Scientist: The target is an HTH marR-type domain-containing protein from Streptomycetaceae.

Target sequence: MLDAQRAIGYLIRVGQQVHTKLWSEHVGSELTAPQYAVLDALELEPGADQRTVGELASLDKATMAEMVSRLVRRGLVQRRRDPSDGRRNLLSLSPAGQDLLHRSAAGVAEVQRLLLAPLAEEEHEAALALIGKAARL

Starting nanobody, numbered sequentially: QVQLVESGGGLVQPGGSLRLSCAASGFTLSNARVNWYRQVPGQGLEWVTSINPGGNTYYADSVKGRFTVSRDNPKSTVSLQMNSLKPEDTGVYYCMAQERGVFPIYHWGQGTQVTVSS

Structure prediction before any mutation:
Amino acid sequence: MLDAQRAIGYLIRVGQQVHTKLWSEHVGSELTAPQYAVLDALELEPGADQRTVGELASLDKATMAEMVSRLVRRGLVQRRRDPSDGRRNLLSLSPAGQDLLHRSAAGVAEVQRLLLAPLAEEEHEAALALIGKAARL
Amino acid sequence: QVQLVESGGGLVQPGGSLRLSCAASGFTLSNARVNWYRQVPGQGLEWVTSINPGGNTYYADSVKGRFTVSRDNPKSTVSLQMNSLKPEDTGVYYCMAQERGVFPIYHWGQGTQVTVSS
């Protein structure tokens, strides 16, 4: 139905399909978008605990825990116990994680450029802001 | 007017040096990660170096020890000192600023040609 195809939920789903295709083409399969966000947050806040990195990357607690375990197994993230609180894990990028982050960054920027390309340049900042508000960011 | 402009490219002999500059206007460079990429004809972009807002630097293995990236936040510039240049360093060099804020904004320069040949 045409009205359902113009609803915001449908538009988000189709937009995600476009994003997924662009990501595959310009970044590839070594790193997913949520994984990139985690690596990026860790470069900003080296040694941050897992909760803090999850907040920076806008990931829920369960998703973050699973992802960190996978990134550690891949050798991209290093995890160590907080000496001041044995229940906290501190995270940092390994050399391999730093390398993958830096090699991926251009492709990630290109994905955003291409996704926004149908919009006038002066609309780009507003589009990001409006979508961010809708996403509770 | 938001702009990021590279300069300092040119022709140089093997073993020579060049200093590239990346100048920003219209946005705050001090909170941006700045990256340098290069493009060899017929290939995609190759990451060369990055400098974070806090001044930490990172280098691709192929340039480590030969290239030095630095930032001058009051002047809104990032510089790339390239020493001991080799023919394989030939390419178009782009800077890209990842502006941090409410959401990421990416600024690209238009590129500057570096040619290393006798």

All structures and binding outcomes here come from computed predictions rather than measurements.

Would you be able to tell me whether N52L with Y58F damages the interface?

Colleague: Yes, predicted binding suffers. In the binder's CDR2, Leu52 packs against target Glu43, which Asn52 only grazes, and Phe58 keeps the tyrosine's contacts with target Glu43, Gln98 and His102. In CDR3, Val102 gains target Leu137 while Phe103 loses target Leu128. That distant shift may matter, since the local contacts don't explain the decline.

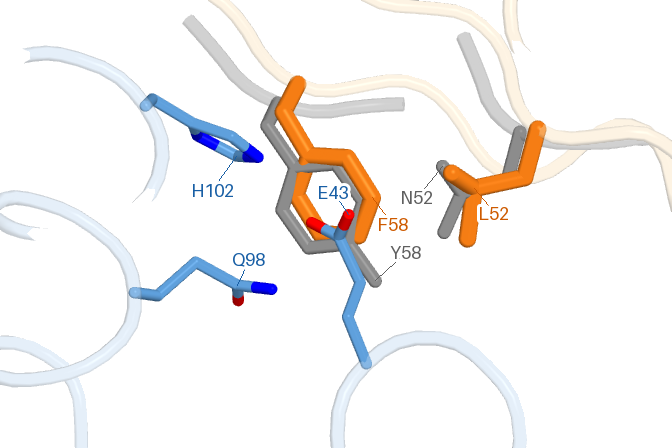
Y58F and N52L near target Glu43, Gln98 and His102, with old side chains gray, new ones orange and target residues blue. In every panel, a dashed line is a polar contact in that particular model; the description keeps to bonds found in a majority of the models.

Scientist: Tighter or looser binding after R100G and Y106A in CDR3?

Colleague: Looser, the prediction says. Binder position 100 has no steady contact either way. Tyr106 lies against target Ala109 and Gln112, whereas alanine barely reaches Ala109. Despite new packing on target Ala37 and Val108, the loop loses Leu128 and its backbone hydrogen bond to Gln112. The ring may help seat the loop, though glycine could also loosen it.

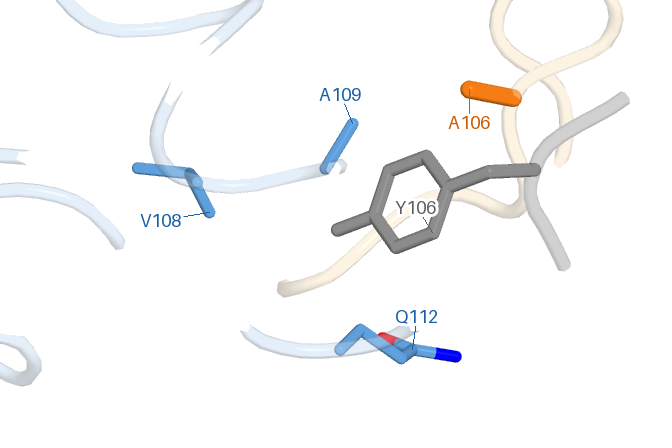
Y106A beside target Val108, Ala109 and Gln112.

Scientist: Characterise the binding outcome of R33Y, R100K and I105E.

Colleague: Essentially unchanged predicted binding. In CDR1, Arg33 forms salt bridges with target Asp40 and Glu43, while Tyr33 only packs on Glu43. Lys100 takes over those bridges, which plausibly compensates. Glu105 loses isoleucine's faint contacts with target Gln112 and Glu125. The starting design remains the best so far.

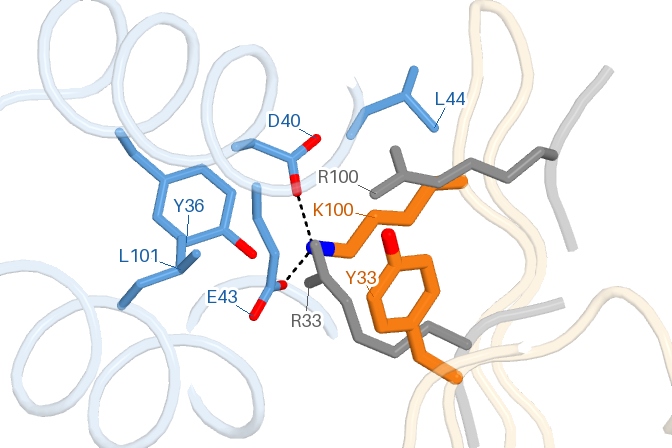
R33Y and R100K near target Asp40, Glu43 and Leu44.

Scientist: Do Y58F, G101R and P104V damage the interface?

Colleague: No, they likely benefit binding, and this variant becomes the best design so far. Gly101 has no steady partner, but Arg101 forms a salt bridge with target Glu125. Val104 preserves proline's backbone hydrogen bond to target Gln112, and Phe58 stays on target Gln98 and His102 while leaving Glu43. The new charge pair is the likeliest cause, although it isn't tested alone.

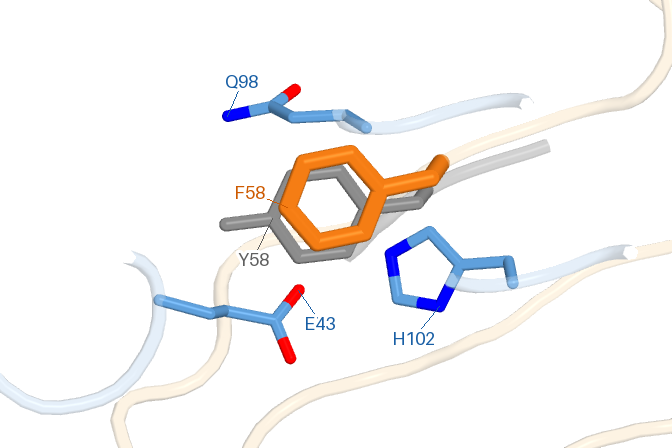
Y58F beside target Glu43, Gln98 and His102.

Scientist: Tighter or looser after N56T, V102G and I105L?

Colleague: Predicted to be tighter, so these edits carry forward too. Binder positions 56 and 102 make no steady contact before or after. Leu105 brushes target Glu125 and Leu128, as isoleucine does, and now Gln112. Binder Arg101 and Phe103 both gain packing on Glu125, with Phe103 leaving target Gly132. Perhaps glycine's flexibility or leucine's shape lets CDR3 settle against that helix.

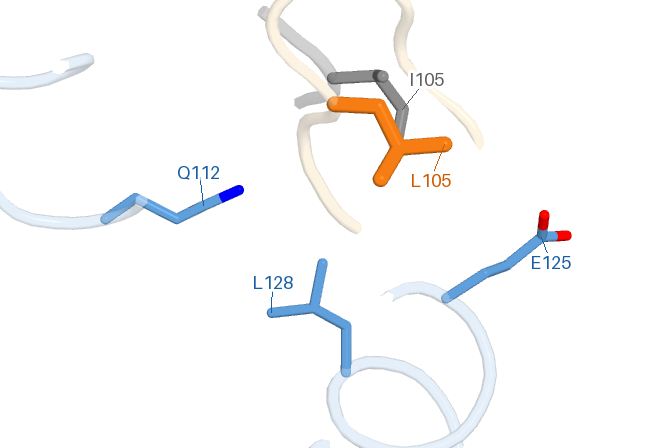
I105L near target Gln112, Glu125 and Leu128.

Scientist: Characterise the outcome of L105T with Y106R.

Colleague: Severely impaired predicted binding, with no reliable placement of the nanobody. Threonine shortens a hydrophobic side chain near target Leu128, and arginine replaces the ring on target Ala109 and Gln112. A charge may suit that small nonpolar alanine poorly, but there are no new contacts to check.

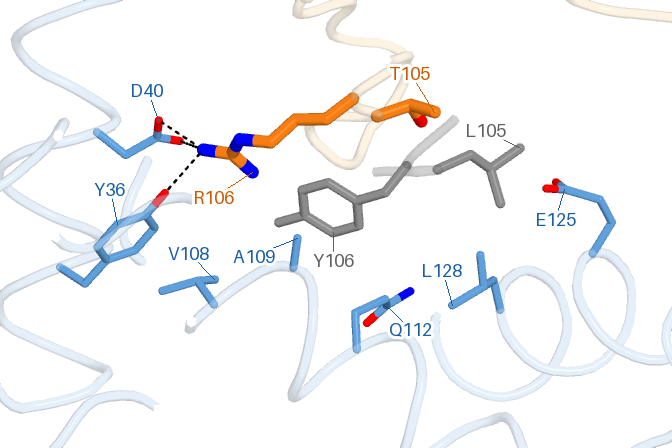
Y106R and L105T with target Ala109, Gln112, Glu125 and Leu128.

Scientist: Would R100W and F103L damage the interface?

Colleague: Yes, binding likely suffers badly. In the best design so far, Arg100 forms a salt bridge with target Asp40 and packs on Leu44. Tryptophan keeps only the packing. Phe103 spans target Glu125, Leu128 and Ala129, whereas leucine reaches only Leu128, and binder Arg101 loses its packing on Glu125. Both the missing charge and the smaller hydrophobic surface could contribute.

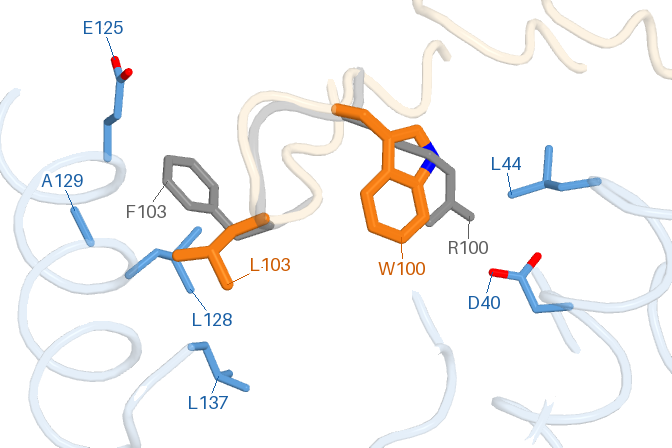
F103L and R100W with target Asp40, Leu44, Glu125, Leu128 and Ala129.

Scientist: Tighter or looser with S30A, F58Y and V104T?

Colleague: Neither, really, in the prediction, so the edits aren't kept. Binder position 30 stays out of contact. Either ring at 58 packs on target Glu43, Gln98 and His102 here, suggesting the hydroxyl matters little. Thr104 retains the hydrogen bond to target Gln112, which needs only the binder's backbone.

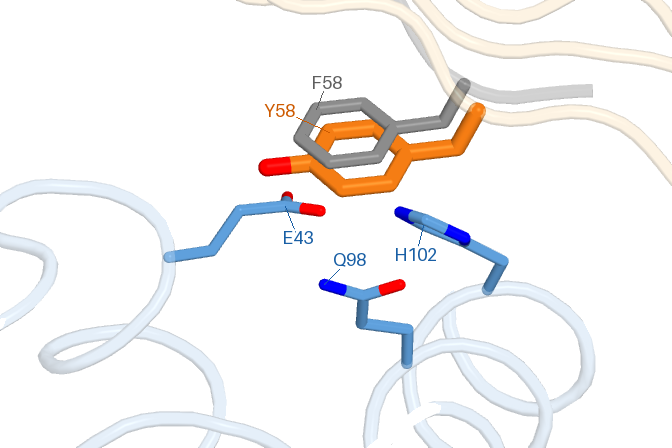
F58Y against target Glu43, Gln98 and His102.

Scientist: Characterise the binder edits F58E, Q98E and F103V.

Colleague: Impaired binding is expected. Glu58 trades the ring's broad packing for a hydrogen bond to target Gln98. The binder's own Gln98, in CDR3, grazes target Tyr36, and as glutamate it sits near target Asp40, where like charges should repel. Val103 holds only target Leu128, and binder Arg101 again loses packing on Glu125.

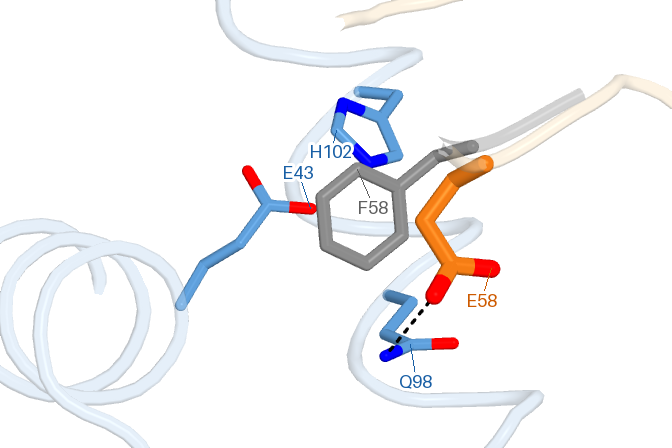
F58E beside target Glu43, Gln98 and His102.

Scientist: Can you tell me whether N52K, F58K and V104K damage the interface?

Colleague: Yes, predicted binding falls sharply, and no convincing bound arrangement emerges. Lysines at 52 and 58 might seem suited to target Glu43, but this variant gives up the ring on target Gln98 and His102 and adds another charge beside Gln112. Nearby acid evidently doesn't guarantee that added positive charge helps.

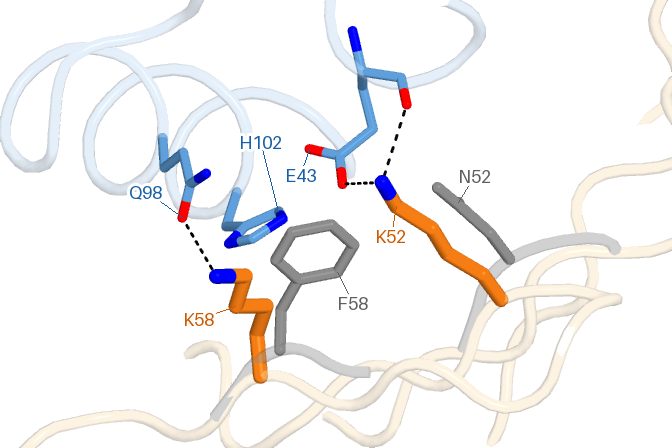
F58K and N52K with target Glu43, Gln98 and His102.

Scientist: Tighter or looser after N52Y, F58E and R100S?

Colleague: Much looser, by prediction, and the docking is too uncertain to read contacts. The variant adds bulk near target Glu43, swaps the ring beside it for an acid, and removes the arginine paired with target Asp40. Any of these could contribute.

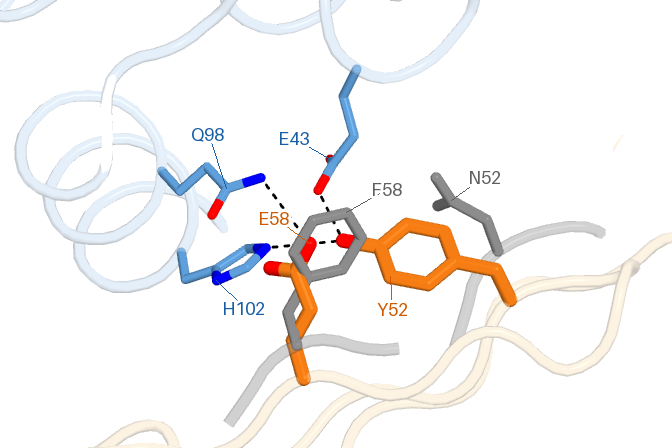
F58E and N52Y with target Glu43, Gln98 and His102.

Scientist: Characterise the outcome of S50D, F58L and F103L.

Colleague: Greatly impaired predicted binding. In CDR2, Asp50 keeps serine's hydrogen bond to target His102 and adds packing, but brings negative charge close to target Glu43. Leu58 holds target Gln98 and His102 yet misses Glu43, and Leu103 retains only target Leu128. Binder Arg100 and Arg101 also lose packing. Repulsion and reduced coverage probably add up.

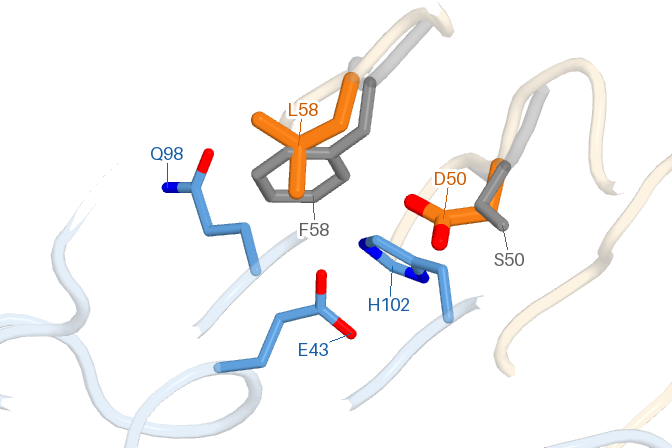
F58L and S50D near target Glu43, Gln98 and His102.

Scientist: Do R101D and Y106M damage the interface?

Colleague: Yes, binding likely suffers greatly. Met106 preserves tyrosine's contacts with target Ala109 and Gln112. Asp101, however, loses both the salt bridge and the packing on target Glu125, and binder Phe103 shifts from Glu125 toward target Gly132 and Leu137. That points to the charge reversal, without clearing methionine.

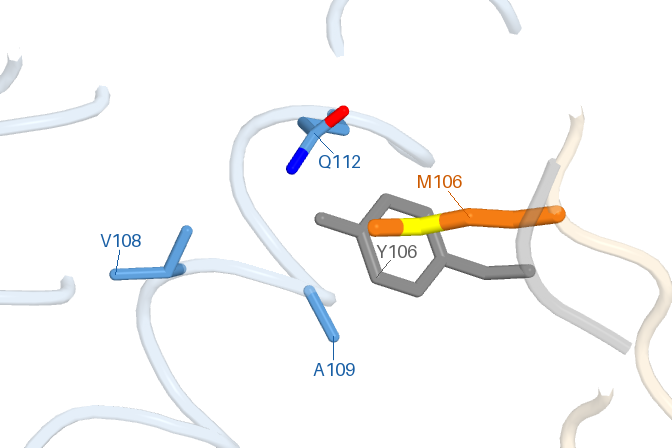
Y106M beside target Val108, Ala109 and Gln112.

Scientist: Tighter or looser with R33H, R100T and Y106R?

Colleague: Far looser in the prediction, with no dependable pose. Binder Arg33 and Arg100 supply the salt bridges to the target's Asp40 and Glu43 patch, and neither threonine nor a mostly neutral histidine is likely to substitute. Arginine also replaces the ring on target Ala109 again, so the cause is unresolved.

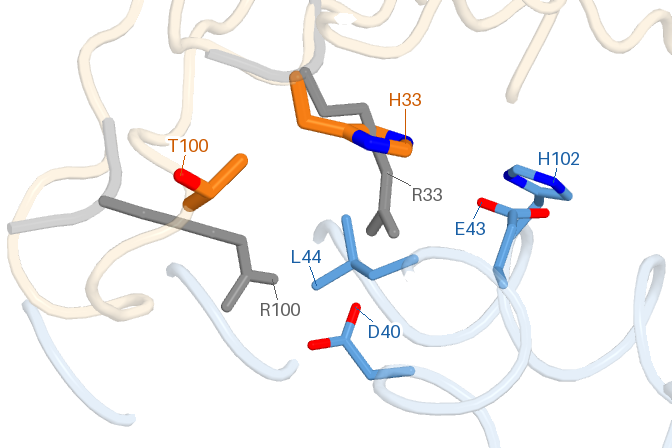
R33H and R100T, laid onto the earlier design's pose, near target Asp40, Glu43 and Leu44.

Scientist: Characterise the outcome of N52H, R101H and Y106N.

Colleague: Strongly impaired predicted binding. His52 gains packing and a hydrogen bond with target Glu43. But His101 only skims target Glu125, forming no salt bridge, and Asn106 keeps target Ala109 while losing Gln112. Binder Phe103 again drifts from Glu125 toward Gly132. The CDR3 losses seem to outweigh the CDR2 gain.

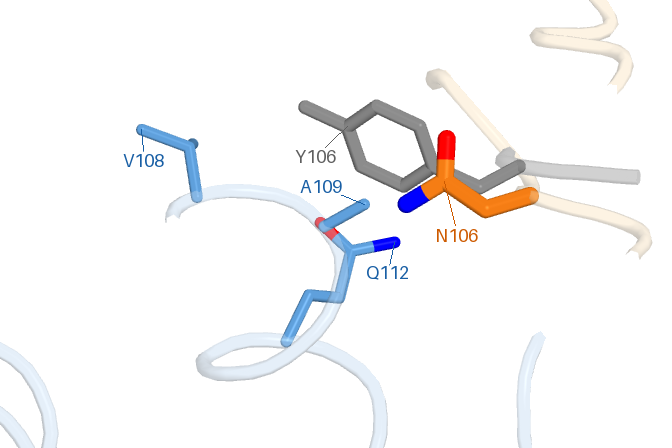
Y106N beside target Val108, Ala109 and Gln112.

Scientist: Would R33S with N52L damage the interface?

Colleague: No, it likely benefits binding, making this the best design so far. Ser33 gives up the salt bridges to target Asp40 and Glu43 and only brushes Leu44, while Leu52 packs on Glu43 more fully than asparagine. The contacts don't fully explain the gain. Binder Arg100 still pairs with Asp40, perhaps making Arg33 redundant. N52L also appears in the first, less favorable variant, so its effect may depend on its neighbors.

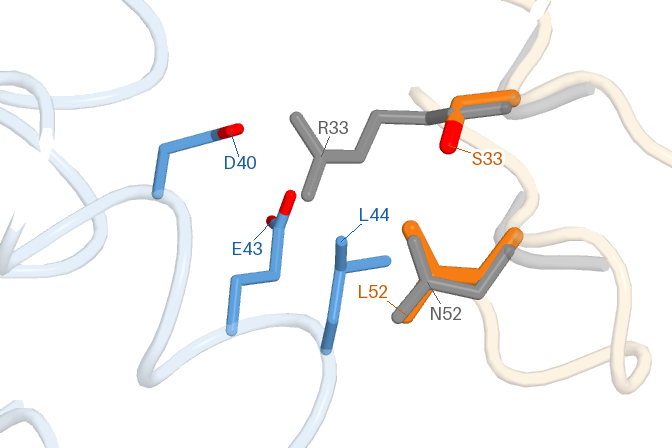
R33S and N52L near target Asp40, Glu43 and Leu44.

Scientist: Tighter or looser after L52W and F103I?

Colleague: Looser, as modelled. Trp52 extends beyond target Glu43 to Pro46, Leu93 and His102, also hydrogen bonding to that histidine. But Ile103 keeps only target Leu128, binder Leu105 leaves target Glu125, and binder Phe58 leaves Glu43. Extra contact around CDR2 apparently doesn't repay those losses.

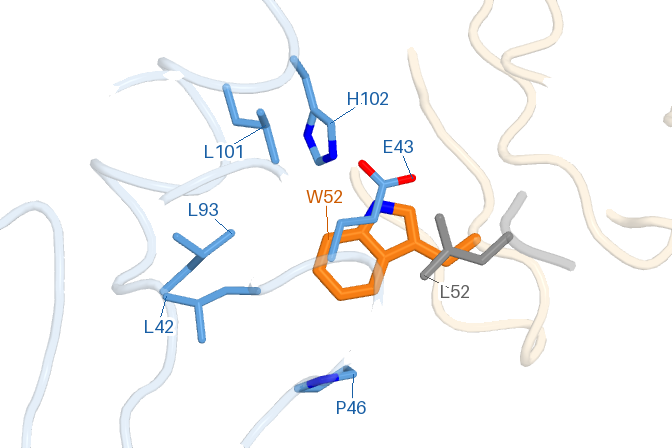
L52W among target Glu43, Pro46, Leu93 and His102.

Scientist: Characterise the outcome of S33G, L52M and F103K.

Colleague: Heavily impaired predicted binding, without a trustworthy pose. Glycine removes a slight contact with target Leu44, and methionine is a fairly conservative replacement beside target Glu43. Lysine puts a charge where Phe103 covers nonpolar target Leu128 and Ala129, making it my main suspect.

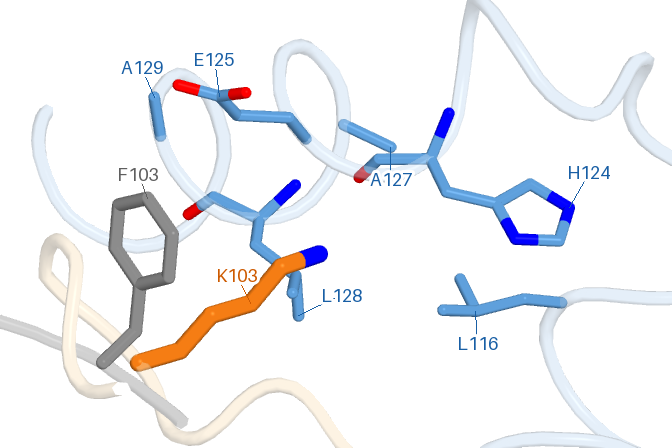
F103K, laid onto the earlier design's pose, near target Glu125, Leu128 and Ala129.

Scientist: Which design is best overall, and what does this target want?

Colleague: The R33S and N52L variant, which also carries N56T, Y58F, G101R, V102G, P104V and I105L. It has a confident modelled interface and is predicted to bind far better than the start.

Final sequence: QVQLVESGGGLVQPGGSLRLSCAASGFTLSNASVNWYRQVPGQGLEWVTSILPGGTTFYADSVKGRFTVSRDNPKSTVSLQMNSLKPEDTGVYYCMAQERRGFVLYHWGQGTQVTVSS

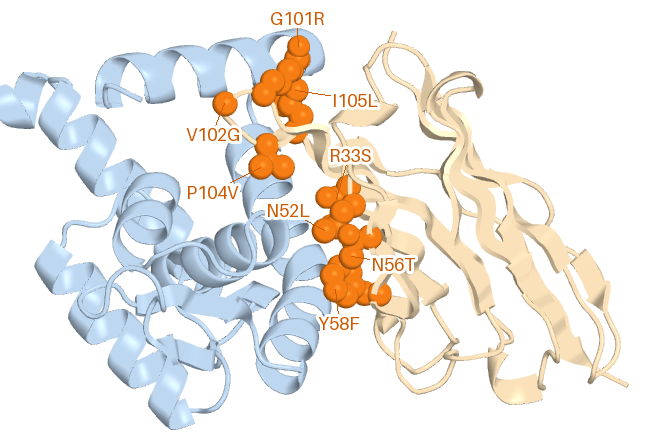
The final complex, with the target pale blue, the binder pale orange and side chains that differ from the start as orange spheres.

Colleague: The predictions favor aromatic packing on the target's helices, supported by well-placed positive charges. In CDR3, that means Phe103 across target Glu125, Leu128 and Ala129, Leu105 alongside it, and Tyr106 on target Ala109 and Gln112. Binder Arg100 pairs with target Asp40, and Arg101 with target Glu125. Position 104 bonds through its backbone and accepts proline, valine or threonine.

In CDR2, they favor phenylalanine or tyrosine at 58 against target Glu43, Gln98 and His102, and leucine at 52 when paired with serine at 33. The unedited framework contributes too: Tyr37 and Trp108 lie on target Ala106, Trp108 also on Ala109, and Trp47 on target His102.

They disfavor acids near target Asp40, Glu43 or Glu125, losing the charge at binder 100 or 101, and smaller or charged replacements for the rings at 58, 103 and 106. Because the edits come in groups, these position-by-position preferences remain inferences.